A minibinder against an L-dopachrome isomerase

A tryptophan in a loop near the end of the chain is the most distinctive residue at this site on L-dopachrome isomerase from Candidatus Kentron sp. FM. Around it, aromatic side chains mix with positively charged ones. The binder is a helical protein of 94 residues. No design here has been made or assayed, so every structure and every effect on binding is a prediction.

The target sequence is: MPYLKIQTNVTTADSSANSADEKAILTRIAAGIAAQLGKPERYMMGAIDTGCTLVFGGSDEPAAFVELKGIGLPEARAAELSEALCSSISTELGIPPDRIYIVFADIPRALWGWNGGTF

The starting binder is: SLKRVVRSNKRFAKRAERRVEKAKGNKKKALKIADKAFKKLEKQIKKYKLGEKNPGLNELNKKAAKLKKSGKLTPEWAEPLLDVFDDEFEKLLQ

Structure prediction before any mutation:
């Protein structure tokens, strides 16, 4: 039951890129992470916000804040997931890995709601 | 060893999840697969006292039983519950 959120100041101002391009980028990144987690893509939810007001280190150069939450997301896997997320976000959005922050959260299953209940 | 038992139950839960998903076009068949899987997992958890090391496994057994008793154990609930069993078994390997 993982959730991926990407917030970035990157825009697609020079392309006809809109929600369709953002959807395609998000879908590729989310599918890759779902596979790496060993979770079916049907359990993965993703969201992306582009063109946000975002500063990092006093600079508005390309940057992203990323959240990956899930039931059973072990701390021991965070480093490998960070490498994969930084690589795919850099490839898809042109953001240098050293300007990407990622927060990982292992969520207690009883606090994960779905279909009118919890796990 | 205990880790061997845990890994065996992890594989079983993951296989059962896949079998439920593949049977999704036949609700009766999918629920039969799920019910057998939950019964086996409950027996294994009891036999090897895995719930003493991770109470979450006992809580999952209770969750599945409650959903069944209330008529809410659908294939849509059974499938992700089996995935969550796999997650709870993983905690015993860490």
């Amino acid at each position: 039951m993982p959730y991926l959120k990407i917030q970035t100041n990157v825009t697609t101002a020079d392309s006809s890129a809109n929600s369709a391009d953002e959807k395609a980028i998000l879908t590729r990144i989310a599918a890759g992470i779902a596979a790496q987690l060993g979770k079916p893509e049907r359990y993965m939810m993703g969201a992306i916000d582009t063109g946000c007001t975002l500063v990092f280190g006093g600079s508005d150069e390309p940057a992203a804040f990323v959240e990956l939450k899930g039931i059973g997301l072990p701390e021991a896997r965070a480093a490998e997931l960070s490498e994969a997320l930084c690589s795919s976000i850099s490839t898809e959005l042109g953001i240098p890995p050293d300007r990407i922050y990622i927060v990982f959260a292992d969520i207690p299953r009883a606090l994960w709601g779905w279909n009118g209940g919890t796990f | 060893s205990l880790k061997r038992v845990v890994r065996s139950n992890k594989r079983f839960a993951k296989r059962a999840e896949r079998r439920v998903e593949k049977a999704k076009g036949n609700k009766k068949k999918a629920l039969k697969i799920a019910d057998k899987a939950f019964k086996k997992l409950e027996k294994q958890i009891k036999k090897y006292k895995l719930g003493e090391k991770n109470p979450g496994l006992n809580e999952l057994n209770k969750k599945a039983a409650k959903l069944k008793k209330s008529g809410k154990l659908t294939p849509e609930w059974a499938e992700p519950l089996l995935d969550v069993f796999d997650d709870e078994f993983e905690k015993l390997l860490q």

At the outset, the binder's first helix faces the target's Arg42 and Tyr43, and its third helix faces Arg109. Its fourth helix spans the site, touching Lys39, Tyr43, Arg109 and the loop from Trp114 to Phe119. Each step makes one or more substitutions in the working design, the best binder so far, and is judged against it.

Is Glu76Arg, in the binder's fourth helix, predicted to strengthen or weaken binding? Neither; predicted binding stays about the same. The glutamate only grazes the target's Trp114, whereas arginine lies against it. Elsewhere, binder Asp83 gains contact with target Met1, and binder Glu79 loses its hydrogen bond to Tyr43. The substitution is not kept.

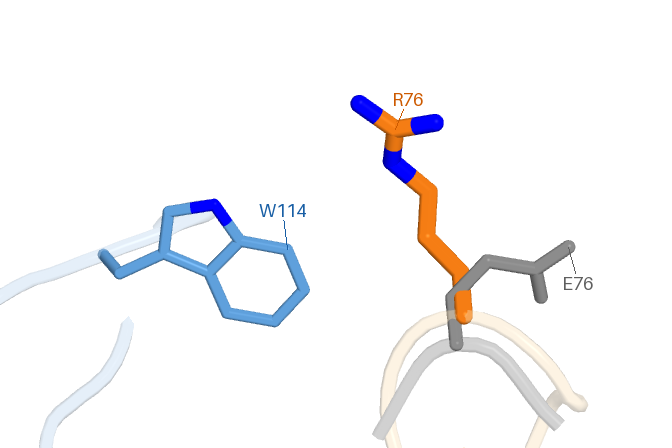
Glu76Arg beside the target's Trp114, with the old side chain gray, the new one orange and target residues blue. In every panel, a dashed line is a polar contact in that particular model; the text goes by what most predictions agree on, which may be fewer bonds.

Is predicted binding impaired by Glu21Met, in the first helix? No, it is preserved. Methionine rests on the target's Arg42 as glutamate did, while binder Trp77 loses touch with Asn115. The negative charge at position 21 seems dispensable, but removing it this way gains nothing, and glutamate stays.

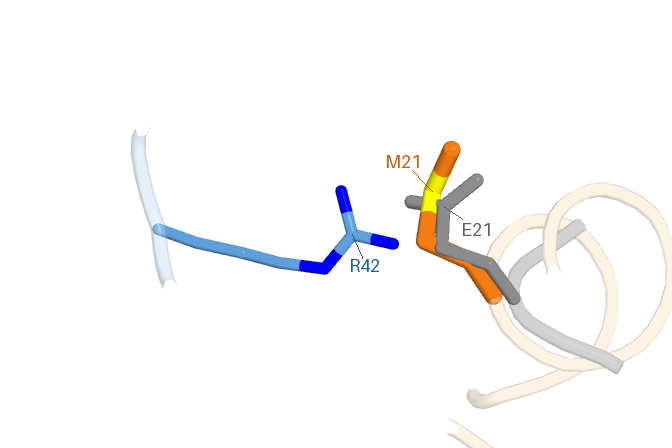
Glu21Met with the target's Arg42.

Where does Glu76Ile stand relative to the working design? Level with it in predicted binding. Like arginine, isoleucine makes fuller contact with the target's Trp114, and again the hydrogen bond from binder Glu79 to Tyr43 disappears. Gain and loss may cancel in both cases. The working design is unchanged.

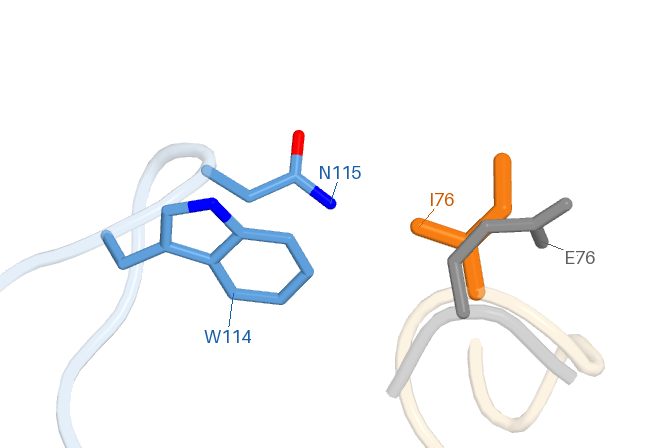
Glu76Ile with the target's Trp114 and Asn115.

Should Asp83Leu, in the fourth helix, make binding tighter or looser? Neither; the prediction hardly moves. Aspartate touches the target's Lys39 and Tyr43 and forms a salt bridge, a pairing of opposite charges, with the lysine. Leucine gives up that bridge and sits against Pro40 and Tyr43, while binder Glu17 loses its hydrogen bond to Tyr43. Nonpolar contact may compensate in this setting. Aspartate remains.

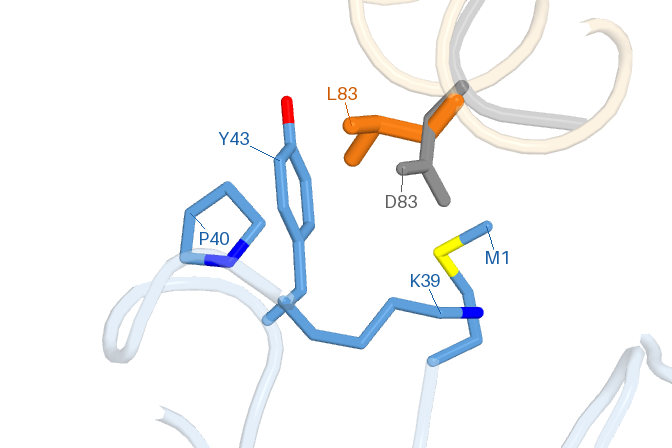
Asp83Leu among the target's Met1, Lys39, Pro40 and Tyr43.

Does Gly56His/Glu76Asn impair modelled binding? Yes, severely, and the pair is discarded. Gly56, in the binder's third helix, had a backbone hydrogen bond to the target's Arg109, and Glu76 brushed Trp114. The variant cannot be placed on the target with confidence, so its contacts are unknown. Histidine might crowd a spot where glycine fits, but neither substitution is examined alone.

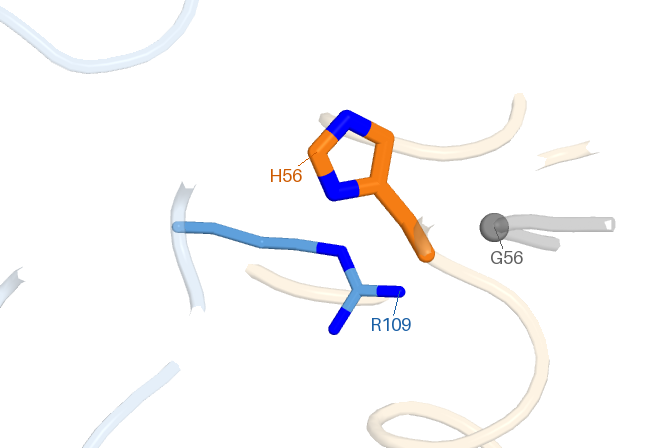
Gly56His near the target's Arg109, with the variant laid onto the earlier design's pose.

How does Gln94Arg, at the binder's very end, compare with the working design? The two are predicted to bind about equally. Glutamine scarcely reaches the target's Pro74, and the longer arginine settles against it. A contact on a chain end, which is often mobile, may be worth little. This one is not adopted.

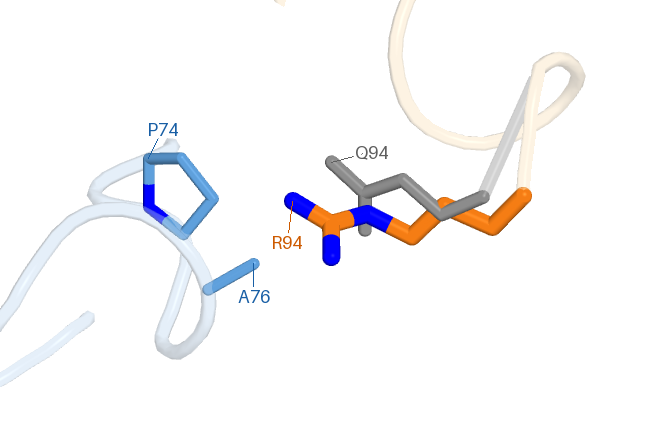
Gln94Arg with the target's Pro74 and Ala76.

Is Glu59Met, in the third helix, expected to strengthen or weaken binding? It is expected to weaken it. Glutamate forms a salt bridge with the target's Arg109, which neutral methionine cannot do. The modelled complex is too uncertain to show new contacts, but the missing charge is a plausible cause. Glutamate is retained.

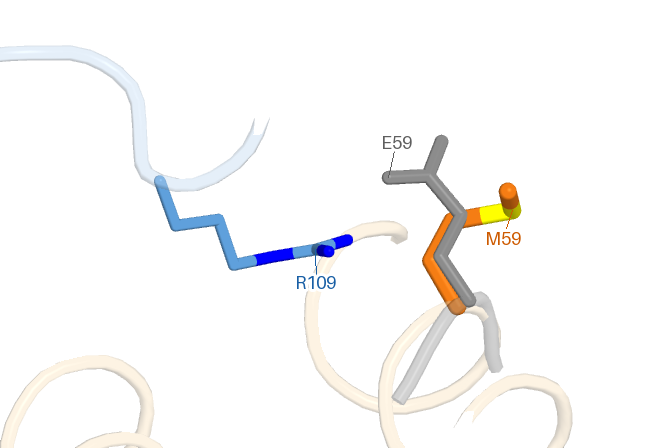
Glu59Met beside the target's Arg109.

Does predicted binding suffer with Leu60Met/Pro80Arg? Not at all; it is enhanced, and this becomes the working design. In the third helix, methionine leans on the target's Arg109 as leucine did. In the fourth, arginine keeps proline's contacts with Tyr43, Trp114 and Phe119 and also reaches Met1. Arginine suits aromatic surroundings because its flat, charged tip can lie against rings, and removing proline may relax the helix.

The rest of the interface shifts too. Binder Glu76 now packs against Trp114, and Glu79 trades its hydrogen bond to Tyr43 for packing. Binder Gly56 and Glu88 lose their hydrogen bond and salt bridge, respectively, to Arg109, and binder Lys24 comes near the like-charged Arg42. The credit belongs to the pair, since nothing separates them.

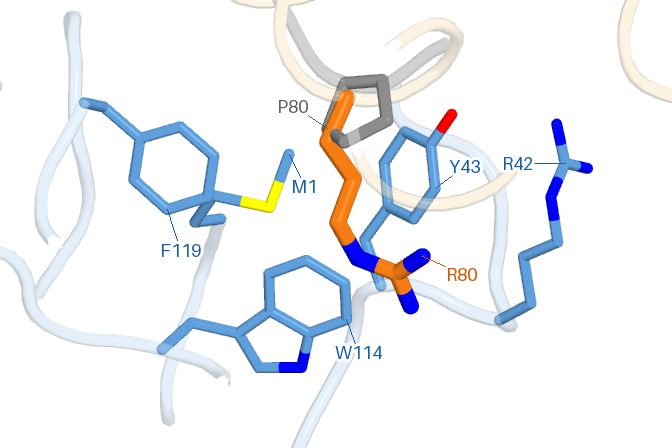
Pro80Arg among the target's Met1, Arg42, Tyr43, Trp114 and Phe119.

Where does Asp87Ile, in the fourth helix, stand against this working design? Ahead of it in predicted binding, so it is carried forward. Aspartate bridged to the target's Lys39 and touched Gly72; isoleucine instead meets Ile71. Binder Val84 loses its own contact with Ile71, and binder Glu17 loses a salt bridge to Arg42. Covering a hydrophobic side chain with another is apparently worth more here than those charge pairs.

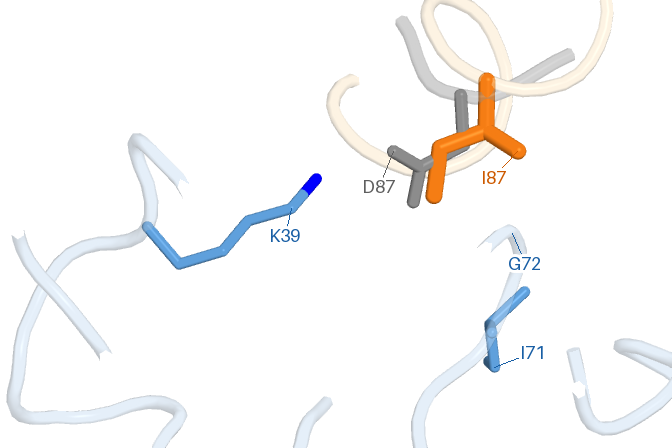
Asp87Ile with the target's Lys39, Ile71 and Gly72.

Is Lys63Tyr/Ile87Ala predicted to help or harm binding? To harm it, and both are dropped. Lys63, in the binder's third helix, made hydrogen bonds and packing contacts with the target's Thr118 and Phe119, though it lay near the positive Arg109. Tyrosine only skims Gly117 and Thr118. Alanine is almost out of reach of Ile71, which binder Val84 touches again, and binder Glu76 comes away from Trp114. Both substituted positions lose contact, so either could be responsible.

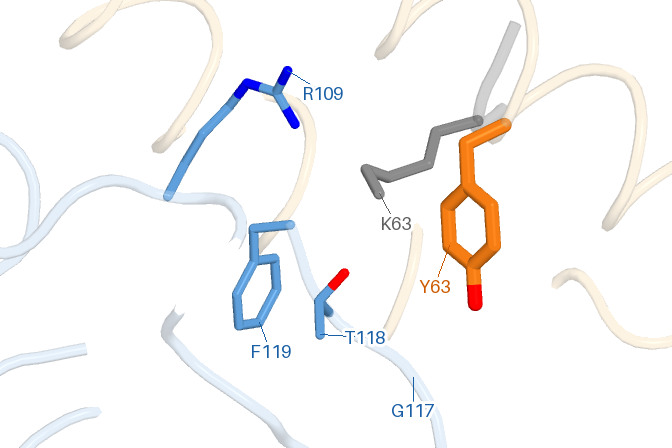
Lys63Tyr with the target's Arg109, Gly117, Thr118 and Phe119.

Is binding impaired by Trp77Arg/Glu79Trp, both in the fourth helix? Yes, the predicted loss is large, and the pair is rejected. Binder Trp77 spread across the target's Trp114, Asn115, Gly117, Thr118 and Phe119, while Glu79 paired with Arg42 and hydrogen bonded to Tyr43. No reliable arrangement emerges for the variant. Removing a broad aromatic contact and a salt bridge together could explain the loss, though their shares are unknown.

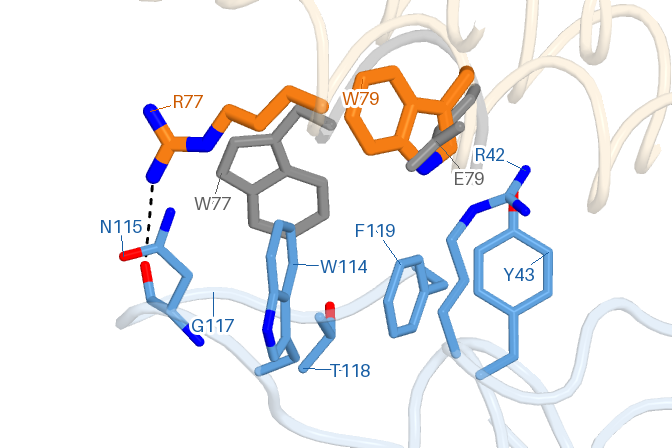
Trp77Arg/Glu79Trp with the target's Arg42, Tyr43 and loop residues from Trp114 to Phe119.

Where does Glu59Asp fall relative to the working design? Level with it, by prediction. The shorter aspartate no longer packs along the target's Arg109 but keeps the salt bridge. Taken with the weaker methionine variant, this suggests that charge matters more than length at position 59. Glutamate stays.

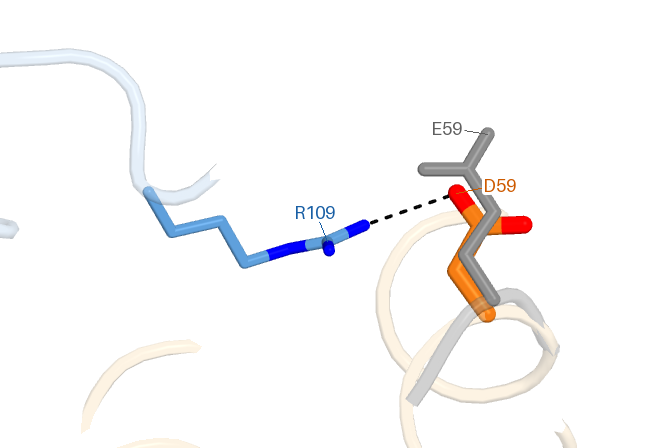
Glu59Asp beside the target's Arg109.

Is Glu21Tyr predicted to strengthen or weaken binding? To strengthen it, and tyrosine joins the working design. It lies against the target's Arg42, as glutamate did, and binder Lys24 is no longer close to that like charge. An aromatic ring can attract arginine's positive tip in a cation–pi interaction. That may be why tyrosine helps where methionine did not, although methionine was tried in an earlier design.

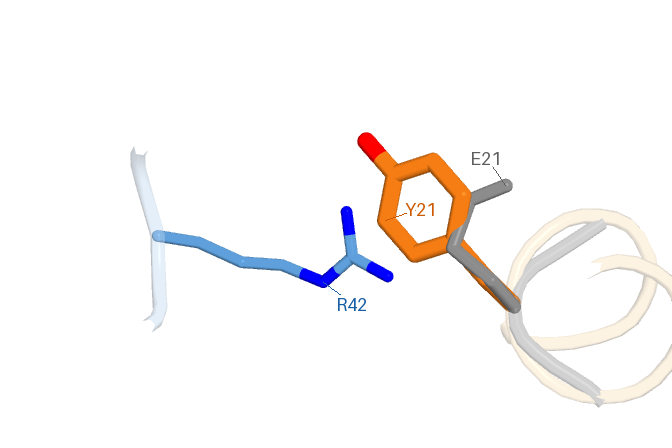
Glu21Tyr against the target's Arg42.

Does Glu88Asn, in the fourth helix, impair computed binding? Yes, and it is set aside. In the current working design, Glu88 once more forms a salt bridge with the target's Arg109 and packs against it. The shorter, neutral asparagine hardly makes contact, and binder Glu59 also loses its packing and bridge there. Arg109 is left without either acidic partner, which probably explains the decline.

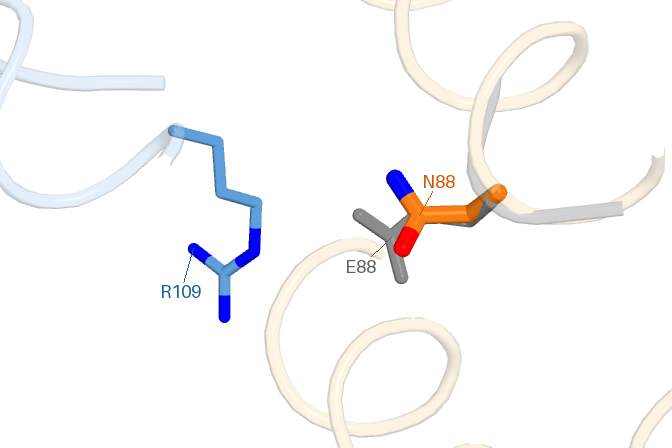
Glu88Asn near the target's Arg109.

How does Val84Ile/Glu88Arg stand against the working design? Far behind in predicted binding, so neither is kept. Valine touched the target's Arg109 and Phe119, whereas isoleucine contacts Met1 and Ile71. Arginine at 88 replaces a salt bridge with a positive charge close to Arg109. Binder Glu59 also loses packing on Arg109, and Lys63 a hydrogen bond to Thr118. Repulsion is a likely contributor, but the isoleucine may share the blame.

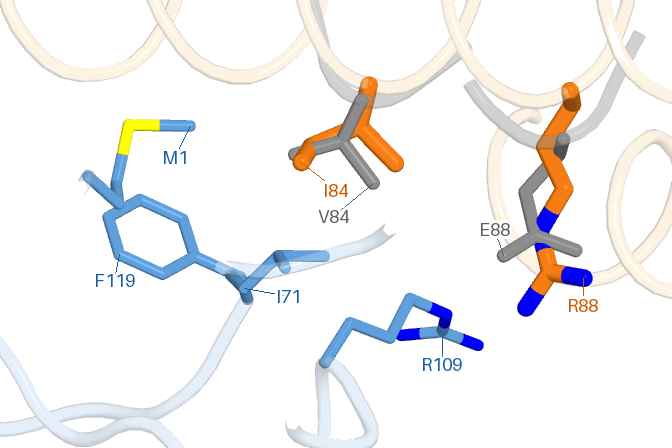
Val84Ile/Glu88Arg with the target's Met1, Ile71, Arg109 and Phe119.

Should Glu76Thr tighten or loosen binding? It is predicted to loosen it, and glutamate remains. Both side chains rest on the target's Trp114, so the contacts do not explain the result. Arginine and isoleucine were tolerated here, but in the starting design, where glutamate made little contact.

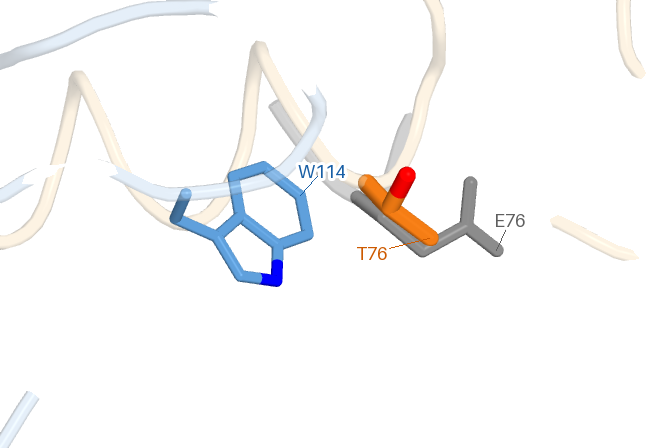
Glu76Thr beside the target's Trp114.

Is predicted binding impaired by Asp83Leu in the present working design? Yes, heavily, so aspartate stays. Leucine touches the target's Met1, Lys39 and Tyr43 but cannot bridge to the lysine. Binder Glu79 loses its bridge to Arg42 and its backbone hydrogen bond to Tyr43, and Trp77 leaves Asn115, although Glu17 regains a bridge to Arg42.

The same substitution was neutral earlier, when binder Asp87 also paired with Lys39. With isoleucine at 87, Asp83 is that lysine's remaining acidic partner, which may be why it now matters.

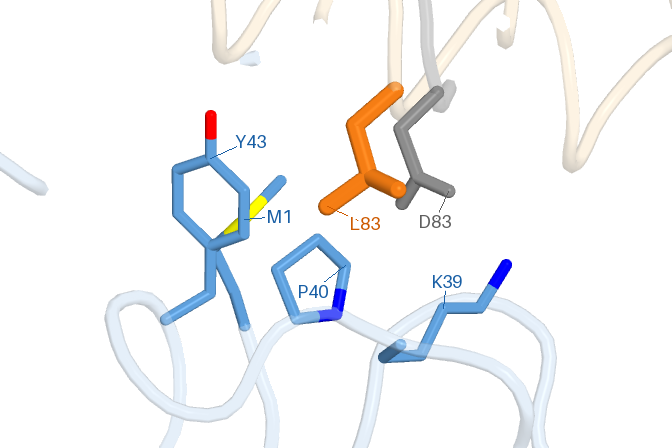
Asp83Leu with the target's Met1, Lys39, Pro40 and Tyr43.

Where does Lys63Glu stand relative to the working design? About even in modelled binding, and it is not taken up. Lysine hydrogen bonds to the target's Thr118 and packs against Phe119, while glutamate only brushes them. Binder Glu88 also loses its bridge to Arg109. That these losses cost so little suggests Lys63 is dispensable, and hints that alanine at 87 mattered in Lys63Tyr/Ile87Ala.

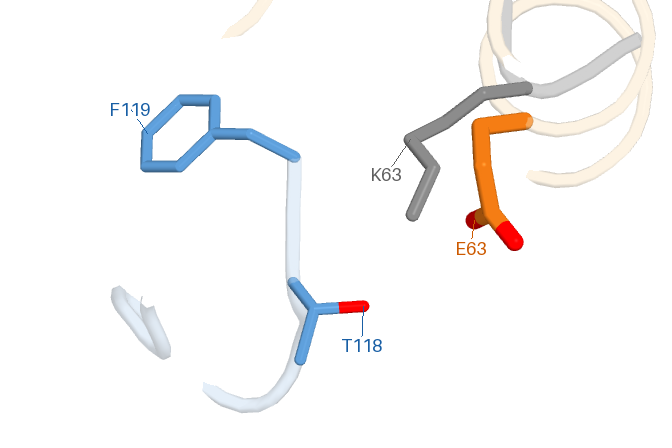
Lys63Glu near the target's Thr118 and Phe119.

Is Glu17Asp/Ile87Thr predicted to strengthen or weaken binding? To weaken it greatly, and the pair is discarded. In the first helix, aspartate keeps glutamate's contacts with the target's Tyr43 and adds a salt bridge to Arg42. Threonine still touches Ile71, adding Gly72 and a hydrogen bond to Lys39.

Elsewhere, binder Lys14 gains a hydrogen bond to Gly38 and Asp83 reaches Met1, but Lys63 and Arg80 lose hydrogen bonds to Thr118 and Arg42, and Glu79 loses packing on Tyr43. These mixed changes do not readily explain so large a drop. A less hydrophobic residue at 87 may contribute, but its effect is not isolated.

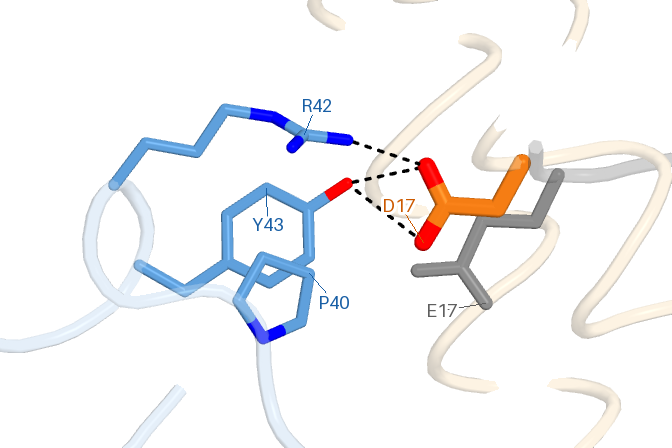
Glu17Asp with the target's Pro40, Arg42 and Tyr43.

The best design overall carries Glu21Tyr/Leu60Met/Pro80Arg/Asp87Ile. It is predicted to bind far better than the starting binder, and its interface is modelled with confidence.

Its sequence is: SLKRVVRSNKRFAKRAERRVYKAKGNKKKALKIADKAFKKLEKQIKKYKLGEKNPGLNEMNKKAAKLKKSGKLTPEWAERLLDVFDIEFEKLLQ

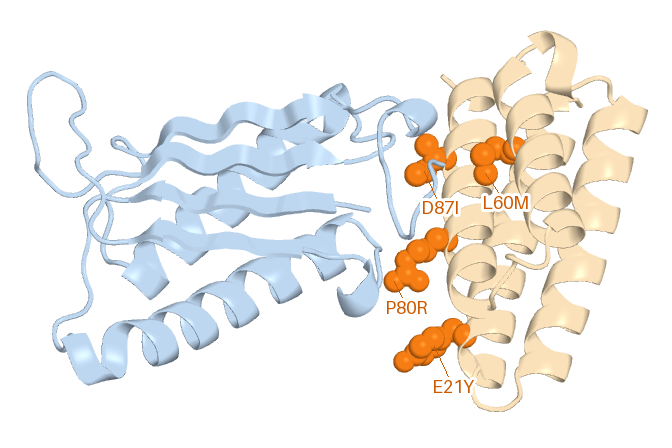
The whole final complex, with the target pale blue, the binder pale orange and the side chains that differ from the start as orange spheres.

The predictions favor a binder that answers this target's positive charges with well-placed acids. Glutamate or aspartate at binder position 59 and glutamate at 88 serve the target's Arg109, and aspartate at 83 serves Lys39, especially once 87 is nonpolar. They also favor tyrosine at 21 against Arg42 and a sizeable hydrophobic residue, isoleucine, at 87 against Ile71.

Other preferences rest on paired substitutions and are less certain. Binder Arg80, among the target's aromatic rings, is favored together with Met60 on Arg109. Trp77 on the Trp114 loop and Glu79 beside Arg42 look worth preserving, as do Gly56 and Val84. Extra contact at 76 or 94 brings no predicted gain, and 63 tolerates a reversed charge.

The predictions argue against stripping Arg109 or Lys39 of their acidic partners and against threonine at 76. More tentatively, they disfavor a positive charge at 88 and a small or polar residue at 87. A substitution that looks harmless in one design needs checking again once its neighbors have changed.